# Mutating a nanobody against a LexA repressor DNA-binding domain-containing protein

The target was a LexA repressor DNA-binding domain-containing protein from Chloroflexota.

Target sequence: MSDDNPKNRDRVFEFIVEYKREHDGTAPSIKEIAQSCFLSKSTVKHHLFMLEREKRIRVVGRRAIEVIGGSWDMPDDEG

Starting nanobody (the binder), numbered sequentially: QVQLQESGGGLVQAGGSLRLSCTVSGRTSSNLVLGWFRQAAGKGREFVAAMNMLVGITYHTDSVKGRFTISKDSAKNTMYLQMNSLKPEDTAVYYCAHLPGGGIPDGDGGYYNWGQGTQVTVSS

The predicted pose of the binder on its target:
């Protein structure tokens, strides 16, 4: 099983975005990402590192991850 | 709280296909993880596949990878297991389960919201 394929990295990113939407901008922990994406914690850490290198996120704290670019922390849920 | 109802089991020839359904009712969570398990006669329950219902991320055990596909219909609160290329060794009672802690299915057998099960029988 290849845990580091690009599909898993996109899935981790999607989970972070949707989790933040459901939790008032609070990011999921590494444990929550691992459990919800069916990955090991070490694999999650690798994907977070790569996402940050790719400038899709910025990790600012344990439960504080900024989504960079055309995505907002609070997209159009006031519609 | 979460209630689960399986359906779609039956008798099928080897090489055939079936689609199982698991309809979820009761309290729904934004981070709901559901799984499919199966139990052959005289054996313990074994993990088959799981899905995070929030984002649709899935995981399959190696024995069914490529043959079984898990999917969902969020409007109906329903998870599906499409089983293709069925073999006699797939014969079992299939259960839907709620996995309240989620997790990688390789080391935790602590699952506690189960459906009643649906029989799948694959004849040779």
């Amino acid at each position: 099983m290849s845990d580091d394929n690009p599909k898993n990295r996109d899935r981790v990113f999607e989970f972070i975005v949707e989790y933040k939407r459901e939790h008032d901008g609070t990011a999921p922990s590494i444990k929550e990402i691992a459990q919800s994406c069916f990955l090991s914690k070490s694999t999650v850490k690798h994907h977070l590192f790569m996402l940050e290198r790719e400038k899709r996120i910025r990790v600012v704290g344990r439960r504080a991850i900024e989504v960079i670019g055309g995505s907002w922390d609070m997209p159009d849920d006031e519609g | 709280q979460v209630q689960l109802q399986e359906s779609g089991g039956g008798l099928v020839q080897a090489g055939g296909s079936l689609r199982l359904s698991c309809t979820v009712s009761g309290r729904t969570s934004s981070n709901l993880v559901l799984g499919w398990f199966r139990q052959a006669a005289g054996k313990g329950r074994e993990f088959v596949a799981a899905m995070n219902m929030l984002v649709g991320i899935t995981y399959h055990t190696d024995s069914v990878k490529g043959r079984f596909t898990i999917s969902k219909d969020s409007a109906k609160n329903t998870m599906y297991l499409q089983m293709n290329s069925l073999k006699p060794e797939d014969t079992a009672v299939y259960y839907c389960a709620h996995l309240p802690g989620g997790g990688i299915p390789d080391g935790d057998g602590g699952y506690y919201n189960w459906g009643q099960g649906t029989q799948v029988t694959v004849s040779s």

Every structure and every effect on binding described here came from computation, not experiment.

## Val33→Ile, Leu54→Val and Ile57→Asp

Due to Val33→Ile in CDR1, with Leu54→Val and Ile57→Asp in CDR2, the predicted interaction was undermined. Neither this variant nor the starting nanobody could be placed reliably on the target, so contacts offered no explanation. The starting sequence remained the parent, the best design so far and the basis of the next variant.

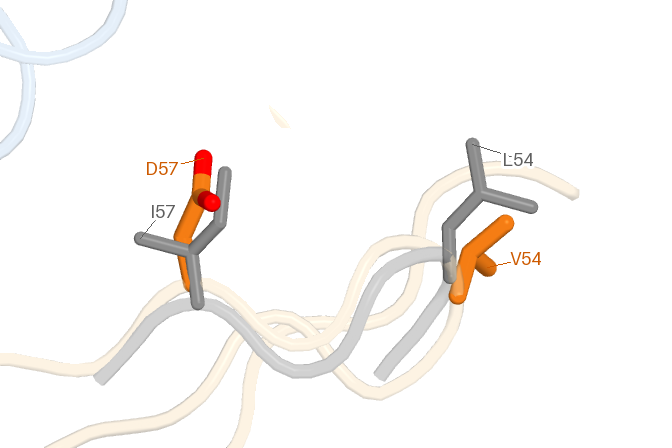
Ile57→Asp and Leu54→Val, with the old binder laid onto the new pose, old side chains in gray and new in orange; target residues, blue elsewhere, are too distant to be drawn. These views use one predicted model apiece and draw its polar contacts as dashes; only those that persist from model to model count as bonds in the text.

## Val33→Thr, Pro100→Leu and Gly101→Arg

Val33→Thr in CDR1, together with Pro100→Leu and Gly101→Arg in CDR3, produced tighter predicted binding than the parent. A credible complex emerged, with Thr33 resting against the target's Phe38. Leu100 and Arg101 made no consistent contact, although replacing a proline and a glycine could alter the shapes a loop adopts. This variant alone could not apportion the credit, and all three mutations were carried forward.

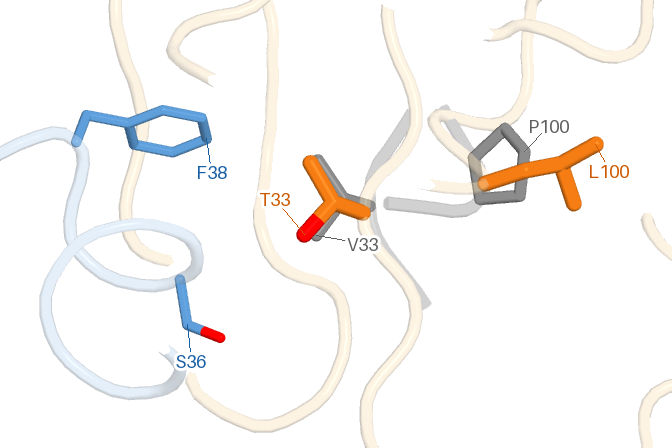
Val33→Thr and Pro100→Leu, with target residues Ser36 and Phe38.

## Asn52→Tyr

Were the binder to take on Asn52→Tyr in CDR2, the expected result would be a large loss of binding. Asn52 had fitted against the target's Ser36, at the end of a helix, and with tyrosine the model no longer settled on a binding mode. The aromatic ring was probably too bulky for that space, and Asn52 stayed.

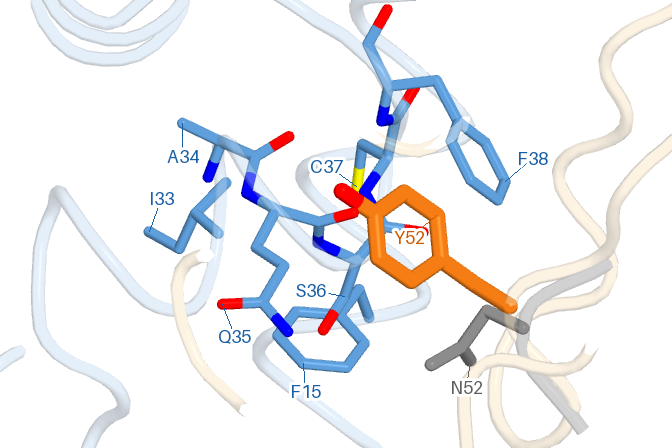
Asn52→Tyr, laid onto the parent's pose, with target residues including Phe15, Ser36 and Phe38.

## Ser30→Phe, Ile57→Val and Leu99→His

If Ser30→Phe, Ile57→Val and Leu99→His were made together, the binder was predicted to bind worse. In the parent, Ser30 in CDR1 met the target's Glu22, Ile57 lay against Arg11, Cys37 and Phe38, and Leu99 in CDR3 touched Gln35. The variant's placement was uncertain. Added bulk at 30, shorter reach at 57 or greater polarity at 99 could each have been responsible, and none was kept.

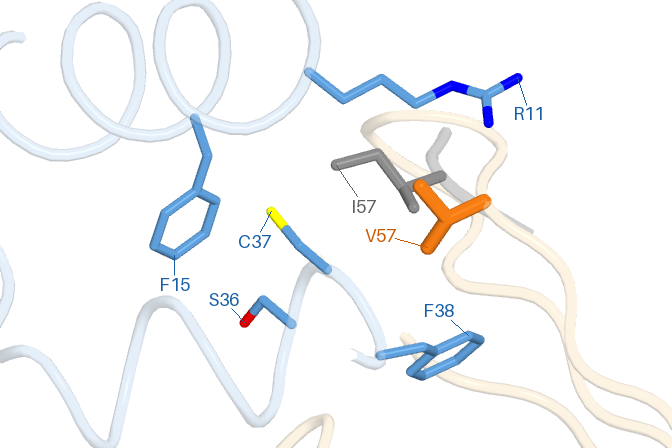
Ile57→Val, with target residues including Arg11, Cys37 and Phe38.

## Thr33→Val

In silico, the Thr33→Val variant's affinity was on par with the parent's. Valine, similar in shape but lacking the hydroxyl, still met the target's Phe38 and also touched Ser36. Because this mutation restored the starting residue at no evident cost, the earlier gain probably came from the CDR3 pair, Pro100→Leu and Gly101→Arg. The parent kept Thr33.

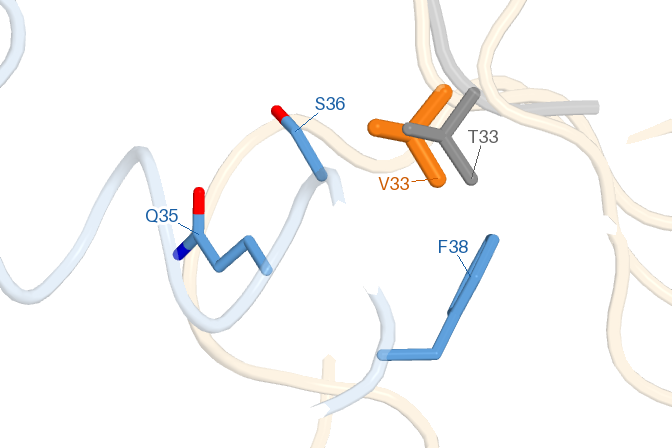
Thr33→Val, with target residues Gln35, Ser36 and Phe38.

## Ala50→Phe, Asn52→Thr and Ile57→Phe

Due to the CDR2 mutations Ala50→Phe, Asn52→Thr and Ile57→Phe, the modelled interaction was severely undermined. Ala50 and Ile57 had both touched the target's Phe38, with Asn52 beside Ser36, but the variant yielded no dependable complex. Two new rings may have crowded Phe38, though the change at 52 could also have contributed. The set was discarded.

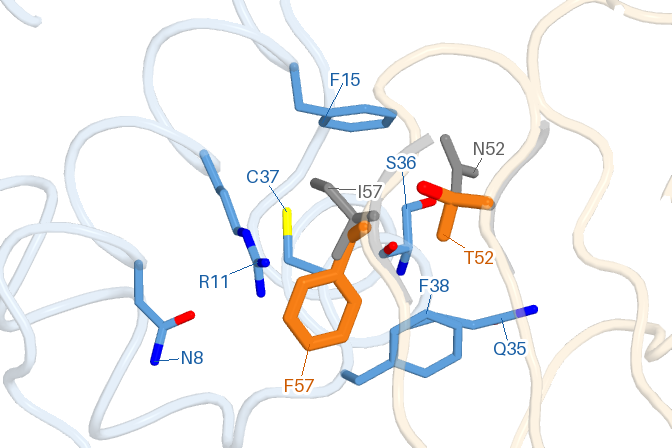
Ile57→Phe and Asn52→Thr, laid onto the parent's pose, with target residues including Arg11, Ser36, Cys37 and Phe38.

## Ile57→Thr

Ile57→Thr in the binder produced looser predicted binding than the parent. Isoleucine had spanned the target's Arg11, Cys37 and Phe38, whereas the threonine variant could not be positioned with confidence. A shorter, more polar side chain presumably covered this largely nonpolar patch less well, and Ile57 was retained.

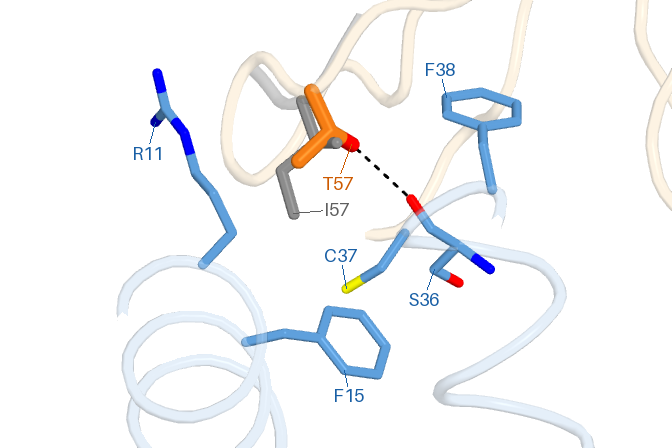
Ile57→Thr, with target residues including Arg11, Cys37 and Phe38.

## Ile57→Met

Were the binder to take on Ile57→Met, essentially no change in binding would be expected. Methionine reached the same target residues as isoleucine: Arg11, Cys37 and Phe38. This suggested that sufficient nonpolar bulk mattered more here than a branched shape. With nothing gained, the parent was unchanged.

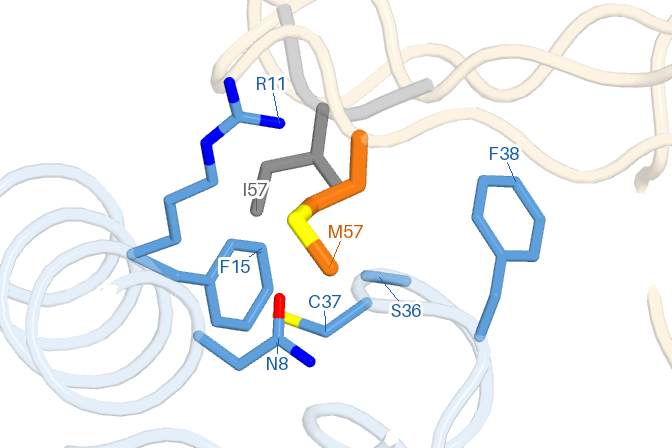
Ile57→Met, with target residues including Arg11, Cys37 and Phe38.

## Leu54→Val

If Leu54→Val was made on its own, the binder was predicted to bind far worse. Leu54 had lain across Phe15, Glu18 and Tyr19 on one face of a target helix, and with valine no trustworthy arrangement remained. Valine is also hydrophobic, but it is shorter and branches nearer the backbone, so it probably could not reach into the space beside those aromatic rings. Leu54 stayed.

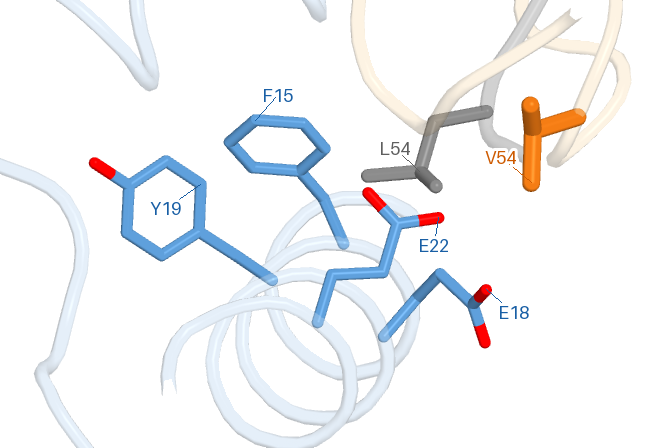
Leu54→Val, with target residues Phe15, Glu18, Tyr19 and Glu22.

## Arg101→Pro

In silico, the Arg101→Pro variant's affinity improved over the parent's. Arg101 had formed no lasting contact, while Pro101 just grazed the target's Gln35, and the backbone of the binder's Gly103 gained a hydrogen bond to that same glutamine. Proline restricts backbone motion and may have held CDR3 in a shape suited to this bond. The variant became the parent.

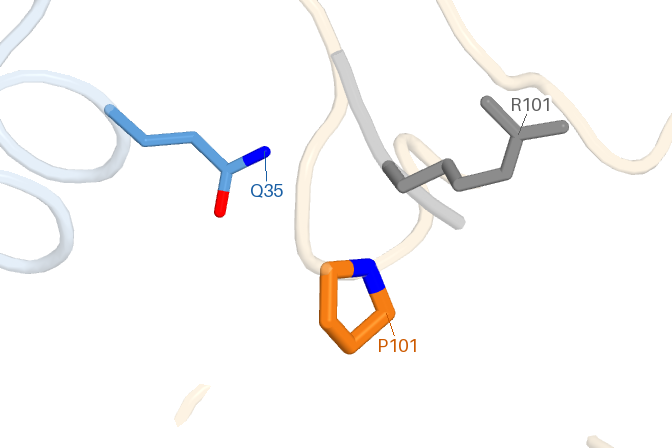
Arg101→Pro, with target residue Gln35.

## Asp108→Glu

Due to Asp108→Glu in CDR3, the predicted interaction was reinforced. The mutation kept the negative charge and lengthened the side chain by one methylene group. Neither residue engaged the target consistently, so contacts did not account for the gain. Glu108 was carried forward.

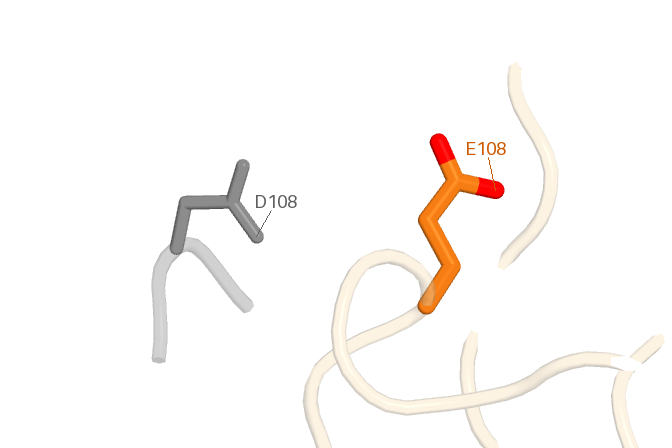
Asp108→Glu, with the old binder laid onto the new pose and no target residue near enough to be drawn.

## Thr33→Ile

Thr33→Ile in the binder produced looser computed binding than the parent. Isoleucine kept the contact with the target's Phe38 and extended to Gln35 and Ser36, but the binder's Asn31 lost touch with the target's Tyr19. Since the smaller valine had been tolerated, the extra bulk may have nudged CDR1 out of place. Touching more of the target at one position did not make a better interface overall, and Thr33 stayed.

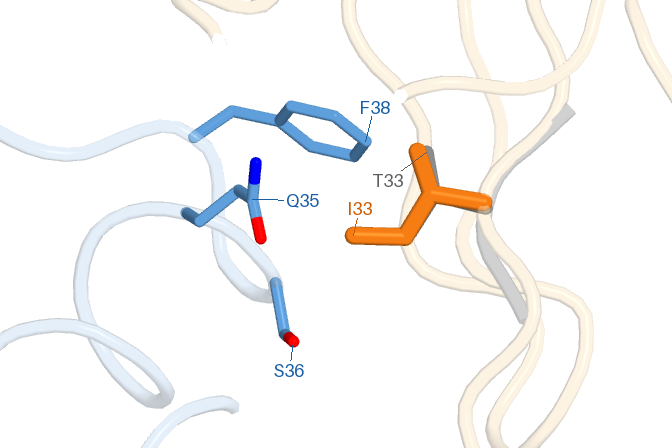
Thr33→Ile, with target residues Gln35, Ser36 and Phe38.

## Tyr59→Phe, Pro101→Ala and Gly102→Phe

Were the binder to take on Tyr59→Phe in CDR2, with Pro101→Ala and Gly102→Phe in CDR3, a large loss of binding would be expected. Phe59 met the target's Phe38 as tyrosine had. Ala101 sat more fully against Gln35 than proline had, while position 102 traded a glancing contact with Gln35 for one with Phe38.

The larger changes lay elsewhere in CDR3: Leu99 left Gln35, Gly103 lost its backbone hydrogen bond to it, and Pro105 left Phe38. Replacing the proline and glycine plausibly reshaped the loop, although no single mutation could be blamed. None was adopted.

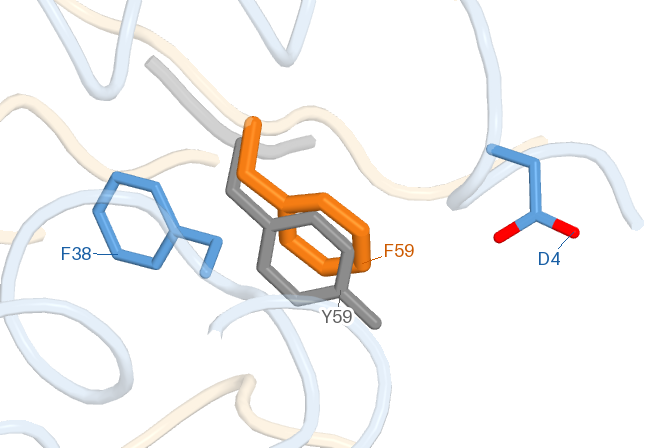
Tyr59→Phe, with target residues Asp4 and Phe38.

## Ile57→Ser

If Ile57→Ser was made, the binder was predicted to bind far worse. Serine still touched the target's Cys37 and Phe38 but no longer reached Arg11, and the binder shifted. Ser30 exchanged its packing against the target's Glu22 for hydrogen bonds, and the backbone of Val55 bonded to Arg11. Meanwhile, the binder's Asn31 and Leu54 both lost the target's Tyr19.

The new hydrogen bonds apparently could not make up for the lost packing. As with threonine, a small polar residue seemed ill suited to position 57, and isoleucine stayed.

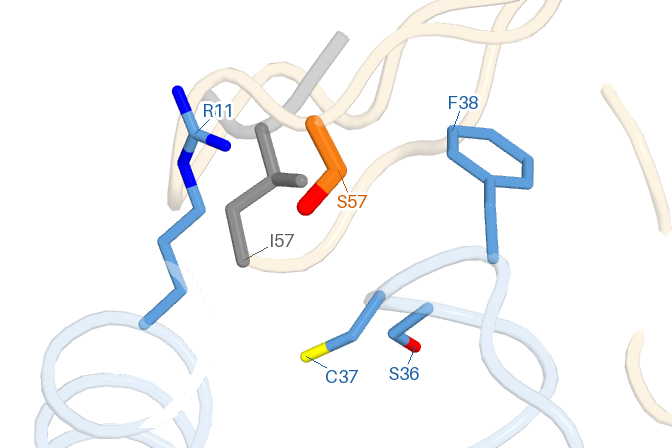
Ile57→Ser, with target residues Arg11, Ser36, Cys37 and Phe38.

## Ser30→Asp, Asn52→Phe and Leu54→Pro

In silico, the affinity of the variant combining Ser30→Asp, Asn52→Phe and Leu54→Pro declined sharply relative to the parent's. The original residues had met the target at Glu22, Ser36 and the Phe15/Glu18/Tyr19 patch, respectively, and the variant had no well-defined placement. Asp30 may have repelled Glu22, Phe52 resembled the poorly tolerated tyrosine, and Pro54 lacked leucine's reach. Their effects could not be separated, and all were dropped.

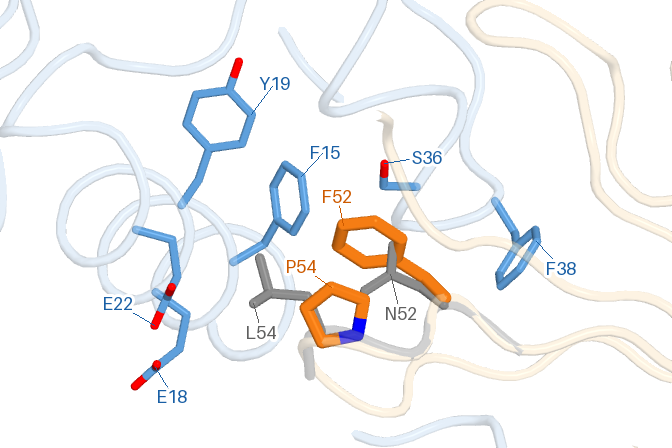
Leu54→Pro and Asn52→Phe, laid onto the parent's pose, with target residues including Phe15, Tyr19 and Ser36.

## Tyr112→Glu

Due to Tyr112→Glu in CDR3, the modelled interaction was reinforced. An aromatic side chain gave way to an acidic one, but neither was in regular contact with the target. An indirect effect on loop shape or overall charge was possible, though the contacts left the gain unexplained. The mutation was kept.

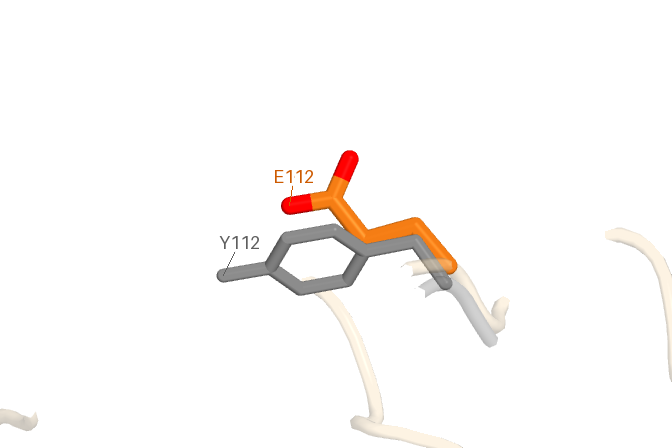
Tyr112→Glu, with no target residue near enough to be drawn.

## The resulting design

The best design differed from the start by Val33→Thr, Pro100→Leu, Gly101→Pro (by way of arginine), Asp108→Glu and Tyr112→Glu. Its predicted binding was far better than the starting nanobody's, and its interface was modelled with moderate confidence.

Final sequence: QVQLQESGGGLVQAGGSLRLSCTVSGRTSSNLTLGWFRQAAGKGREFVAAMNMLVGITYHTDSVKGRFTISKDSAKNTMYLQMNSLKPEDTAVYYCAHLLPGGIPDGEGGYENWGQGTQVTVSS

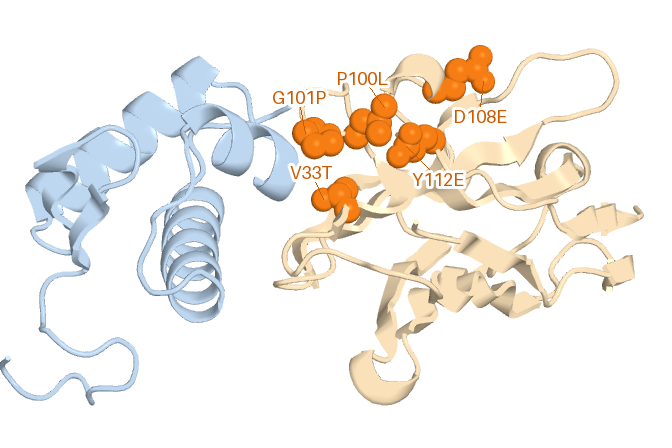
The whole final complex, with the target in pale blue, the binder in pale orange and side chains that differ from the start as orange spheres.

## What this target wants from a binder

The predictions favored nonpolar packing from CDR2. The binder's Leu54 covered the target's Phe15, Glu18 and Tyr19, with Val55 alongside on Glu14, Phe15 and Glu18. Position 57 did best with isoleucine or methionine spanning Arg11, Cys37 and Phe38. The target's Phe38 was also surrounded by the binder's Thr33, Ala50, Tyr59 and Pro105. Compact residues were preferred nearby: threonine or valine at 33, and asparagine at 52 against the target's Ser36.

Polar contacts completed the modelled interface. The binder's Ser30 and Asn31 hydrogen-bonded to the target's His23 and Ser36, respectively. In CDR3, Leu99 lay against the target's Gln35, while the backbones of Leu100 and Gly103 bonded to it. Proline was favored over arginine at 101, as was glutamate at 108 and 112, despite those glutamates having no persistent contact.

The predictions argued against shortening Leu54, placing small polar residues at 57, an aromatic ring at 52 or isoleucine at 33, and, less certainly, replacing the Pro101–Gly102 pair.